Scientist: The target is the tol-pal system protein YbgF from Halomonadaceae: MSGSSVDSGAASQVAGNSGTGNSGTAGSGAGDSSTGSATADSDASAPASSGSGDGRDAYQAAFQQVQARQFDAAISSFKRFIADYPQSSLIPNAHYWLGELYSAQSQLDAAATAFNTVIDDYPQSSKVPDALYKLGLLKARQGDTTGSRELLKRVQSDYPKSSAAQMAGDFLNQLGN

The starting minibinder is: QNILSSFLTKEEYERLKRIAKEEGFFSFEGDSSPEEIAVELVLLEKQNKKNPSFLSRVIRKFFEFVRRLFQ

The two are predicted to dock like this:
């Protein structure tokens, strides 16, 4: 029972899609921003500008960093966007992409937290079906096939016309329903 | 049709869909913005190491296509 909680930090899973069972400290972006106080560190000097309104320019800049394969920088930029524009209609999207980015870096606990934020805090977001599906894949890669099936069946029941529901069905067949 | 079928051959598109499905990346459908598709493709490339030349070519074609749209 001595929880070897630190052993997960080195598991470089080939989960392939987002849902690898690795919670280790990844690049500089993951380790340096894992403290809860980081959300309050965006400095008060920035918000005085009403520049992009909903923060769309800041949001799009994070995408440009992913396109340039600057994944640590993109994570930091999405986190800064969330801190700077907490009322933006794009906040659920930013949490979703953080989940994808964390999963791609095998930071599975951070990925699950981000997807759960979409599901629990933004239930009307169009990202919810995708977040449920991705979280279901994460559960399967962590060995929690019961939790995975529950999430994937929930996608099919609640969002039957979504592409996430079709993909959930395909994955459930692989699990041997 | 979605944006990806606008610049990929049928064979390329079907191959991309198979690779994406294997990795759990099949949200390229019509609700995704070009920016979101770009991110999905780059993350797929990061995850799937078995098809590096093909995925890099798809990403290059996508960026060329998007650049022309913003002309």
């Amino acid at each position: 029972m001595s929880g070897s909680s630190v052993d997960s930090g080195a598991a470089s899973q080939v989960a392939g899609n987002s849902g690898t069972g690795n919670s280790g400290t990844a690049g500089s972006g993951a380790g340096d921003s894992s403290t809860g106080s980081a959300t309050a560190d965006s400095d008060a000097s920035a918000p005085a500008s009403s520049g992009s309104g909903d923060g769309r320019d800041a949001y799009q800049a994070a995408f440009q960093q992913v396109q340039a394969r600057q994944f640590d920088a993109a994570i930091s930029s999405f986190k800064r966007f969330i801190a700077d524009y907490p009322q933006s209609s794009l906040i659920p999207n930013a949490h979703y992409w953080l989940g994808e980015l964390y999963s791609a870096q095998s930071q599975l606990d951070a990925a699950a937290t981000a997807f759960n934020t979409v599901i629990d805090d933004y239930p009307q977001s169009s990202k919810v079906p995708d977040a449920l599906y991705k979280l279901g894949l994460l559960k399967a890669r962590q060995g929690d096939t019961t939790g995975s099936r529950e999430l994937l069946k929930r996608v099919q029941s609640d969002y039957p016309k979504s592409s996430a529901a079709q993909m959930a069905g395909d994955f459930l067949n692989q699990l041997g329903n | 049709q979605n944006i990806l079928s606008s610049f990929l051959t049928k064979e390329e598109y079907e191959r991309l869909k198979r690779i994406a499905k294997e990795e759990g990346f099949f949200s390229f459908e019509g609700d995704s913005s070009p920016e979101e598709i770009a991110v999905e493709l780059v993350l797929l490339e990061k995850q799937n190491k078995k098809n590096p030349s093909f995925l890099s070519r798809v990403i290059r074609k996508f960026f060329e296509f998007v650049r022309r749209l913003f002309q």

Colleague: All structures and binding effects here are computed predictions, not laboratory measurements.

Scientist: Binder loop residue Gly24 hydrogen-bonds through its backbone to target Lys134, Ser27 grazes Met167, and helical Val42 rests on Val66 and Phe71. Do Gly24→Thr, Ser27→His and Val42→Met strengthen predicted binding?

Colleague: No, it weakens sharply. No reliable pose emerges, so the cause is unclear. The start remains the working design.

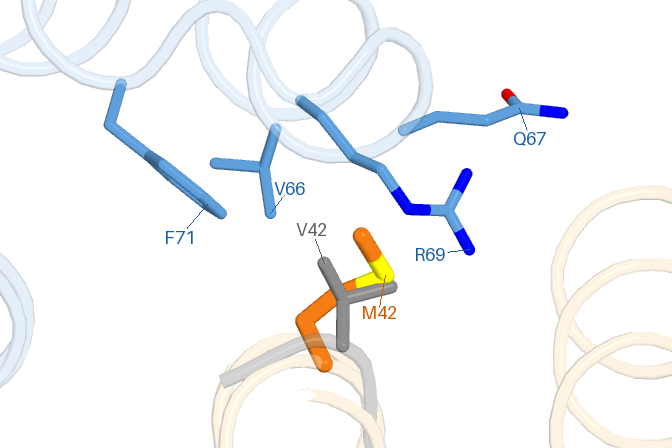
Val42→Met near target Val66 and Phe71, with the old side chain gray, the new orange and target residues blue. Here and below, any dashes link polar atoms that lie close in one sampled model; the text counts only contacts that most of the models share.

Scientist: Binder Glu29 brushes target Ser163, while helical Glu36 touches Phe63 and Trp97 and salt-bridges Lys127. Is it correct that Gly24→Val, Glu29→His and Glu36→Leu outperform the working design?

Colleague: Incorrect; predicted binding is far poorer, with no dependable pose. Leucine cannot form that salt bridge, and the loop may need glycine's flexibility.

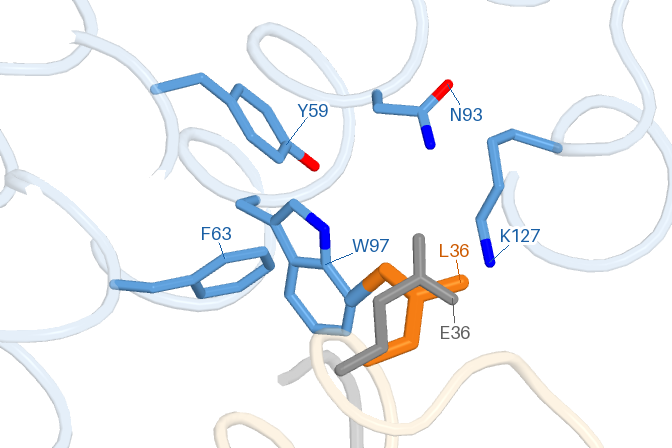
Glu36→Leu near target Phe63, Trp97 and Lys127.

Scientist: The binder's own Phe63, in its last helix, touches target Gln67. Are Ser27→Leu, Val42→Tyr and Phe63→Thr predicted to strengthen or weaken binding?

Colleague: To weaken it. Tyr42 adds target Gln67 and Arg69, but Leu27 and Thr63 make no lasting contact. The pose shifts, perhaps to accommodate tyrosine's bulk.

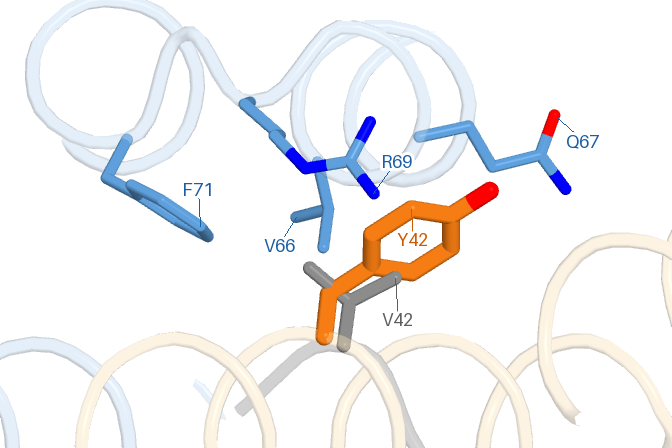
Val42→Tyr near target Val66, Gln67, Arg69 and Phe71.

Scientist: Binder Phe25 skims target Lys134 and Met167; helical Leu43 meets Phe71 and Glu100. Determine whether predicted binding rises after Phe25→Leu, Glu36→Asp and Leu43→Ile.

Colleague: No, it falls steeply, without a trustworthy pose. Aspartate keeps the charge but may be too short to reach target Lys127.

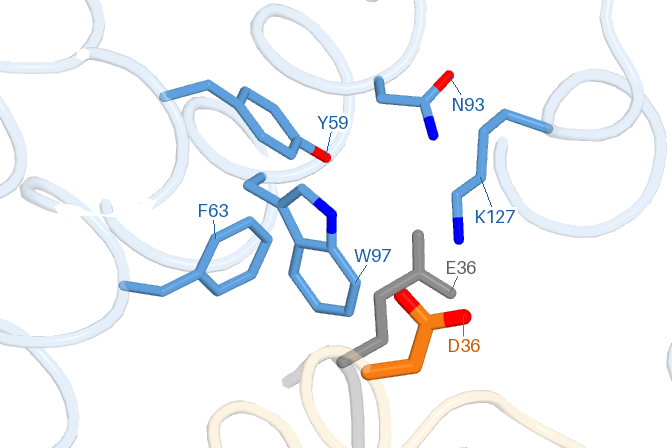
Glu36→Asp, overlaid on the earlier pose, near target Trp97 and Lys127.

Scientist: Binder Glu35 leans on target Phe63. Are Phe25→Leu, Glu35→Lys and Leu43→Phe an upgrade?

Colleague: No, a large predicted downgrade. With no convincing pose, contacts cannot explain it.

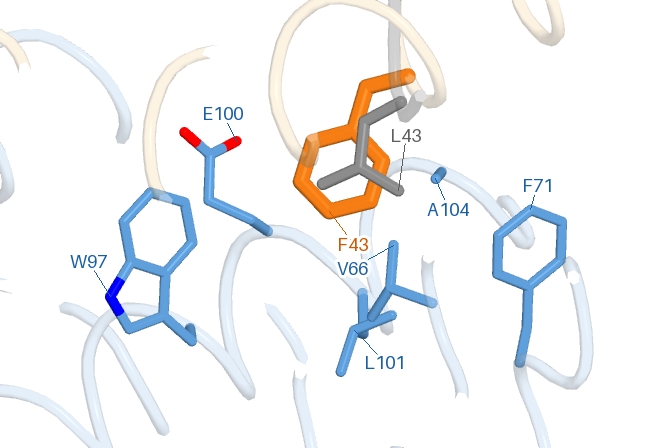
Leu43→Phe near target Phe71, Trp97 and Glu100.

Scientist: Helical binder Lys21 salt-bridges target Asp170. Do Lys21→Arg, Phe25→Leu and Glu35→Met bring stronger predicted binding?

Colleague: No, weaker. Met35 adds target Tyr59 and Leu25 remains peripheral, but Arg21 loses Asp170 despite keeping its charge, which may contribute.

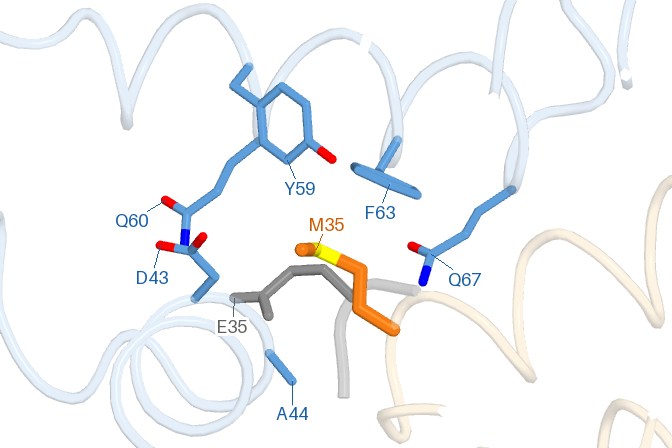
Glu35→Met near target Tyr59 and Phe63.

Scientist: Binder Glu40 lies on target Trp97, near the like-charged Glu100. Would Glu40→Asp, Val42→Leu and Phe63→Leu outperform the working design?

Colleague: They are predicted to underperform badly, with no settled pose. Even conservative replacements alter reach and branching, which may matter here.

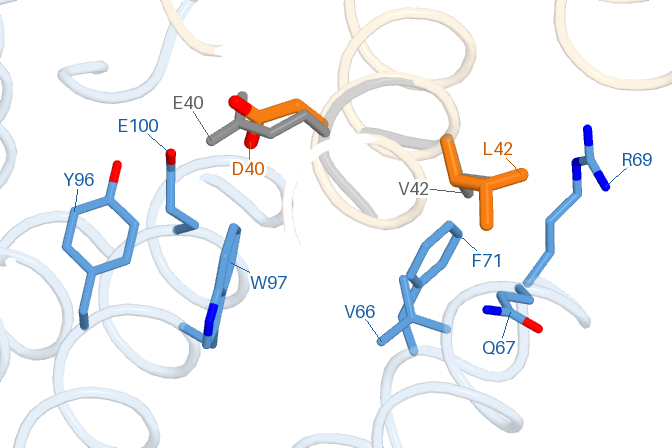
Val42→Leu and Glu40→Asp, overlaid on the earlier pose, near target Val66, Phe71 and Glu100.

Scientist: Helical binder Lys46 touches target Phe71, Ala104 and Gln105; Phe70 has no steady partner. Do Val42→Ile, Lys46→Tyr and Phe70→Asn strengthen or weaken binding?

Colleague: They are predicted to strengthen it, making this the working design. Ile42 adds target Gln67 and Arg69, Tyr46 covers Phe71 and Ala104, and binder Gln47 gains Ala104. Asn70 stays away. Fuller nonpolar packing probably helps, though no replacement is isolated.

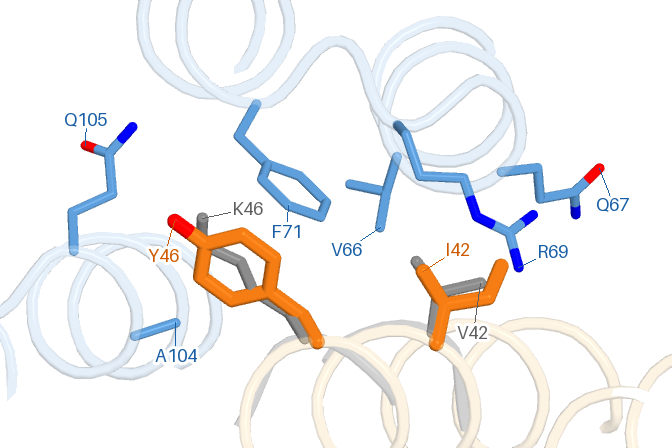
Val42→Ile and Lys46→Tyr near target Val66, Phe71 and Ala104.

Scientist: Helical binder Glu45 salt-bridges target Arg69. Does predicted binding rise after Ser27→Ala, Ile42→Val and Glu45→Trp?

Colleague: No, it falls. Ala27 loses touch, Val42 gives up target Gln67 and Arg69, and Trp45 merely rests on Arg69. Reduced packing and the missing charge pair are plausible causes.

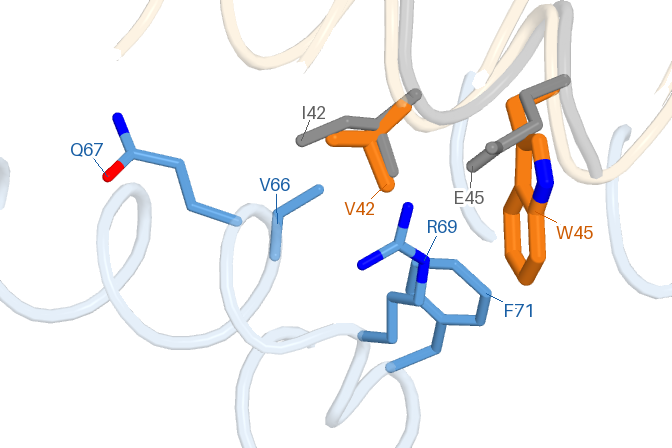
Ile42→Val and Glu45→Trp near target Gln67, Arg69 and Phe71.

Scientist: Binder loop residue Phe26 now nestles against target Asp130, Tyr133, Lys134 and Ala164. Are Lys21→Tyr, Phe26→Tyr and Ile42→Val an upgrade?

Colleague: No, a predicted downgrade. The pose moves, and Tyr21 trades its salt bridge for a hydrogen bond to target Gln174. Tyr26 touches only Met167, so its hydroxyl may suit the former site poorly.

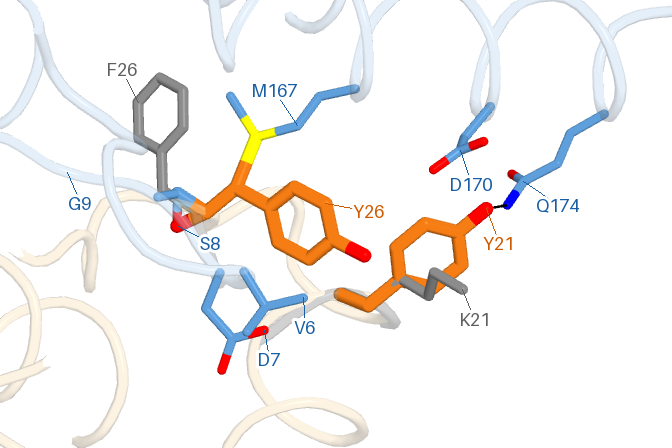
Phe26→Tyr and Lys21→Tyr near target Met167, Asp170 and Gln174, with the old binder overlaid on the new pose.

Scientist: At binder positions facing target Tyr133, Phe71 and Gln67, respectively, do Phe26→Gln, Leu43→Phe and Phe63→Leu bring stronger binding?

Colleague: No, predicted binding weakens. Phe43 packs more widely, but Gln26 touches only target Met167, Leu63 disengages, and Gly24's hydrogen bond disappears. Those losses may outweigh the gain.

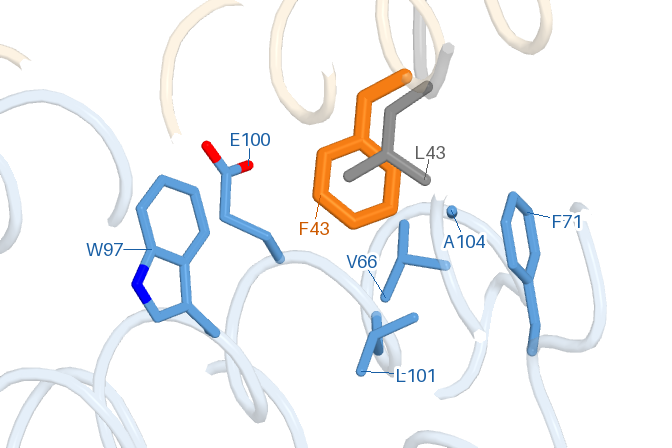
Leu43→Phe near target Val66, Phe71, Trp97 and Leu101.

Scientist: Binder Ile59, in the last helix, grazes target Arg69. Is it correct that Gly24→Pro, Phe26→Asn and Ile59→Ser outperform the working design?

Colleague: Incorrect; they fare far worse in prediction. Pro24 keeps the backbone bond and Asn26 hydrogen-bonds to target Asp130, but Ser59 loses contact and binder Lys21 loses its salt bridge. Polar contact seems a poor substitute for Phe26's packing.

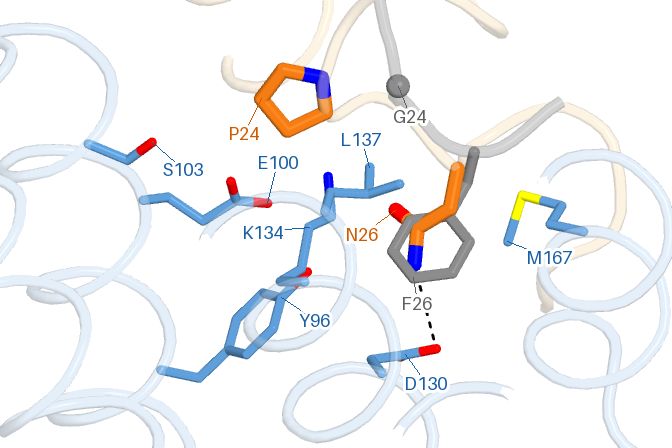
Phe26→Asn and Gly24→Pro near target Asp130, Lys134 and Leu137.

Scientist: Binder Glu36 and Glu45 still pair with target Lys127 and Arg69. Do Phe26→Leu, Glu36→Lys and Glu45→His strengthen or weaken predicted binding?

Colleague: They weaken it greatly. Leu26 retains similar packing and His45 hydrogen-bonds to target Arg69. Lys36 pairs with Asp130 but sits near Lys127, so repulsion may add to the loss of both original salt bridges.

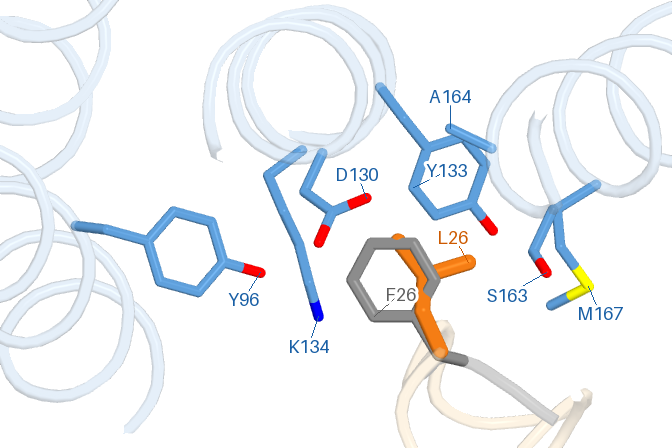
Phe26→Leu near target Asp130, Tyr133, Ala164 and Met167.

Scientist: Helical binder Lys17 has no steady partner, and Phe25 only brushes the target around Tyr133. Determine whether predicted binding rises after Lys17→Asp, Phe25→Leu and Phe26→Lys.

Colleague: No, it drops. Lys26 salt-bridges target Asp130, but the pose shifts and Gly24's hydrogen bond goes. Position 26 again appears to prefer a nonpolar side chain.

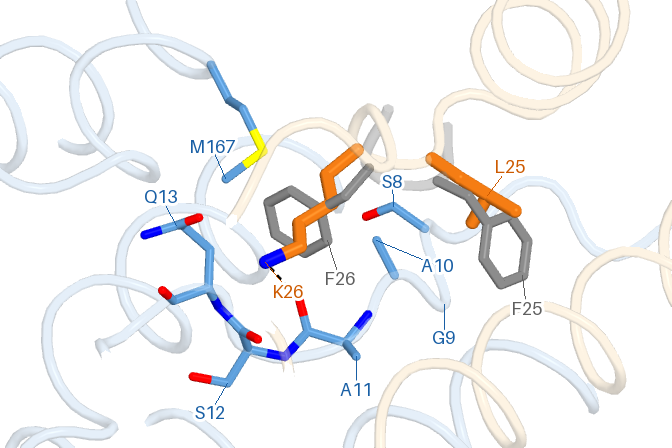
Phe26→Lys and Phe25→Leu near target Met167 and Ser8 through Gln13, with the old binder overlaid on the new pose.

Scientist: Binder Ile42 spans target Val66, Gln67, Arg69 and Phe71. Are Glu40→Asp, Ile42→Leu and Phe63→Arg an upgrade?

Colleague: No, a major predicted downgrade. Asp40 loses target Trp97 while staying near Glu100, and Leu42 loses Phe71. Arg63 bonds to Gln67's backbone but approaches Arg69. Poorer packing and repulsion probably combine.

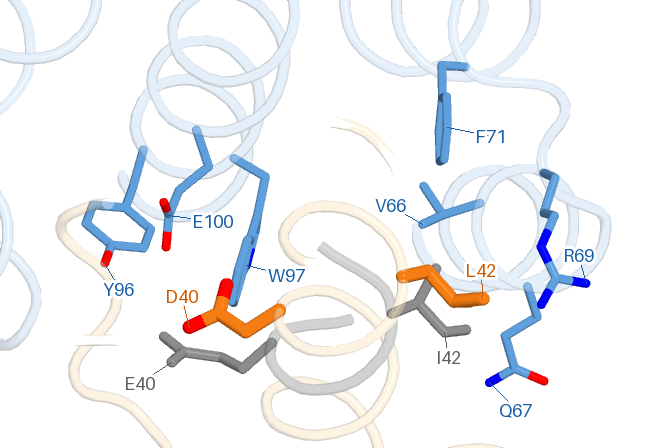
Ile42→Leu and Glu40→Asp near target Phe71, Trp97 and Glu100.

Scientist: Binder loop residue Glu29 skims target Ser163 and Gln166; helical Pro52 has no steady contact. Do Phe26→Leu, Glu29→Tyr and Pro52→Ala bring stronger binding?

Colleague: Yes, stronger binding is predicted, and this becomes the working design. Leu26 keeps phenylalanine's partners and adds target Met167, while Tyr29 lies on Gln166 and Met167. Ala52 stays clear. Better coverage of the hydrophobic methionine may outweigh binder Lys21's lost salt bridge.

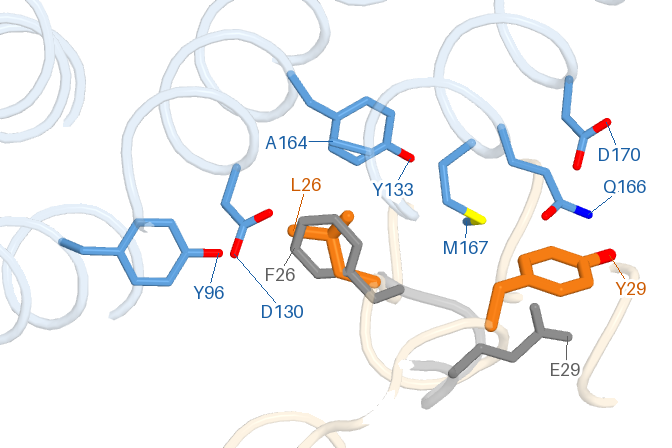
Phe26→Leu and Glu29→Tyr near target Tyr133, Gln166 and Met167.

Scientist: Helical binder Val39 contacts target Phe63, Val66 and Trp97, and Gln47 touches Ala104. Would Glu35→Ser, Val39→Lys and Gln47→Ile outperform the working design?

Colleague: No, predicted performance is much worse. Ser35 and Ile47 keep their partners, but the pose shifts and Lys39 trades target Val66 for a hydrogen bond to Tyr59. A long charged side chain probably suits this hydrophobic patch poorly.

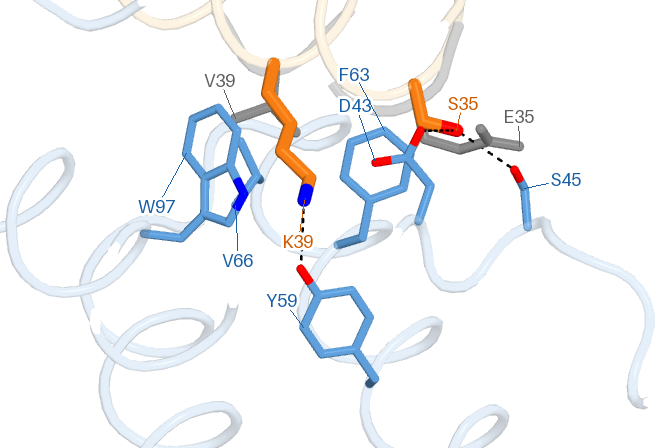
Val39→Lys and Glu35→Ser near target Tyr59, Phe63 and Trp97, with the old binder overlaid on the new pose.

Scientist: Binder Tyr46 rests on target Phe71 and Ala104. Are Leu26→Phe, Glu36→Arg and Tyr46→Glu predicted to strengthen or weaken binding?

Colleague: To weaken it substantially. Phe26 loses target Lys134, and Glu46 keeps its partners but puts charge against them. Arg36, like lysine earlier, pairs with Asp130 yet neighbours Lys127, again suggesting repulsion.

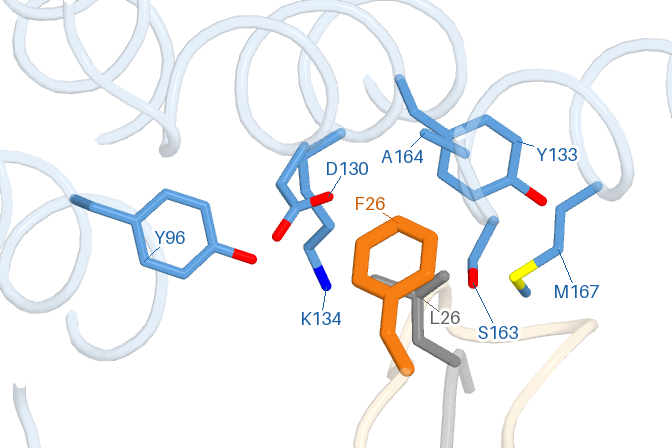
Leu26→Phe near target Tyr133, Lys134 and Met167.

Scientist: Which design is best overall?

Colleague: The one carrying Phe26→Leu, Glu29→Tyr, Val42→Ile, Lys46→Tyr, Pro52→Ala and Phe70→Asn. It has a confident interface and is predicted to bind far better than the start: QNILSSFLTKEEYERLKRIAKEEGFLSFYGDSSPEEIAVELILLEYQNKKNASFLSRVIRKFFEFVRRLNQ

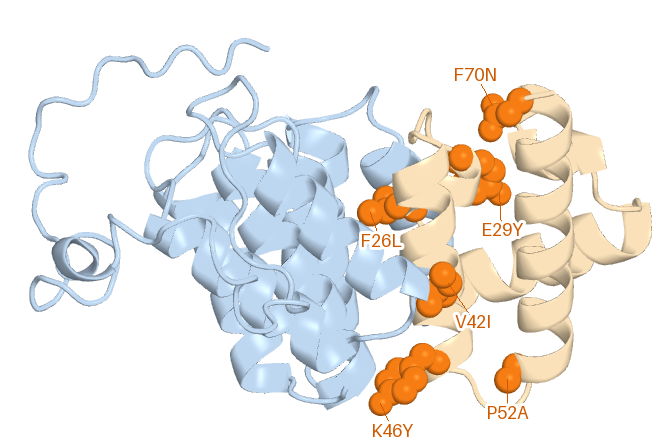
The final complex, with the target pale blue, the binder pale orange and changed side chains as orange spheres.

Scientist: What does this target want from a binder?

Colleague: The predictions favor a helix laying Val39, Ile42, Leu43 and Tyr46 across target Phe63, Val66, Phe71, Trp97 and Ala104. Shape seems to matter, since isoleucine appears better than leucine or valine at 42. Binder Glu36 and Glu45 supply acidic partners for target Lys127 and Arg69, and Glu40 finally pairs with Lys134.

In the binder's loop, they favor Gly24 bonding to target Lys134, with nonpolar Leu26 and aromatic Tyr29 covering the surface from Tyr133 to Met167.

They disfavor replacing Gly24 or Glu36, polar residues at 26, lysine at 39, shortening Glu40, and giving up binder Phe25 or Phe63. Because the replacements come in groups, each preference remains an inference.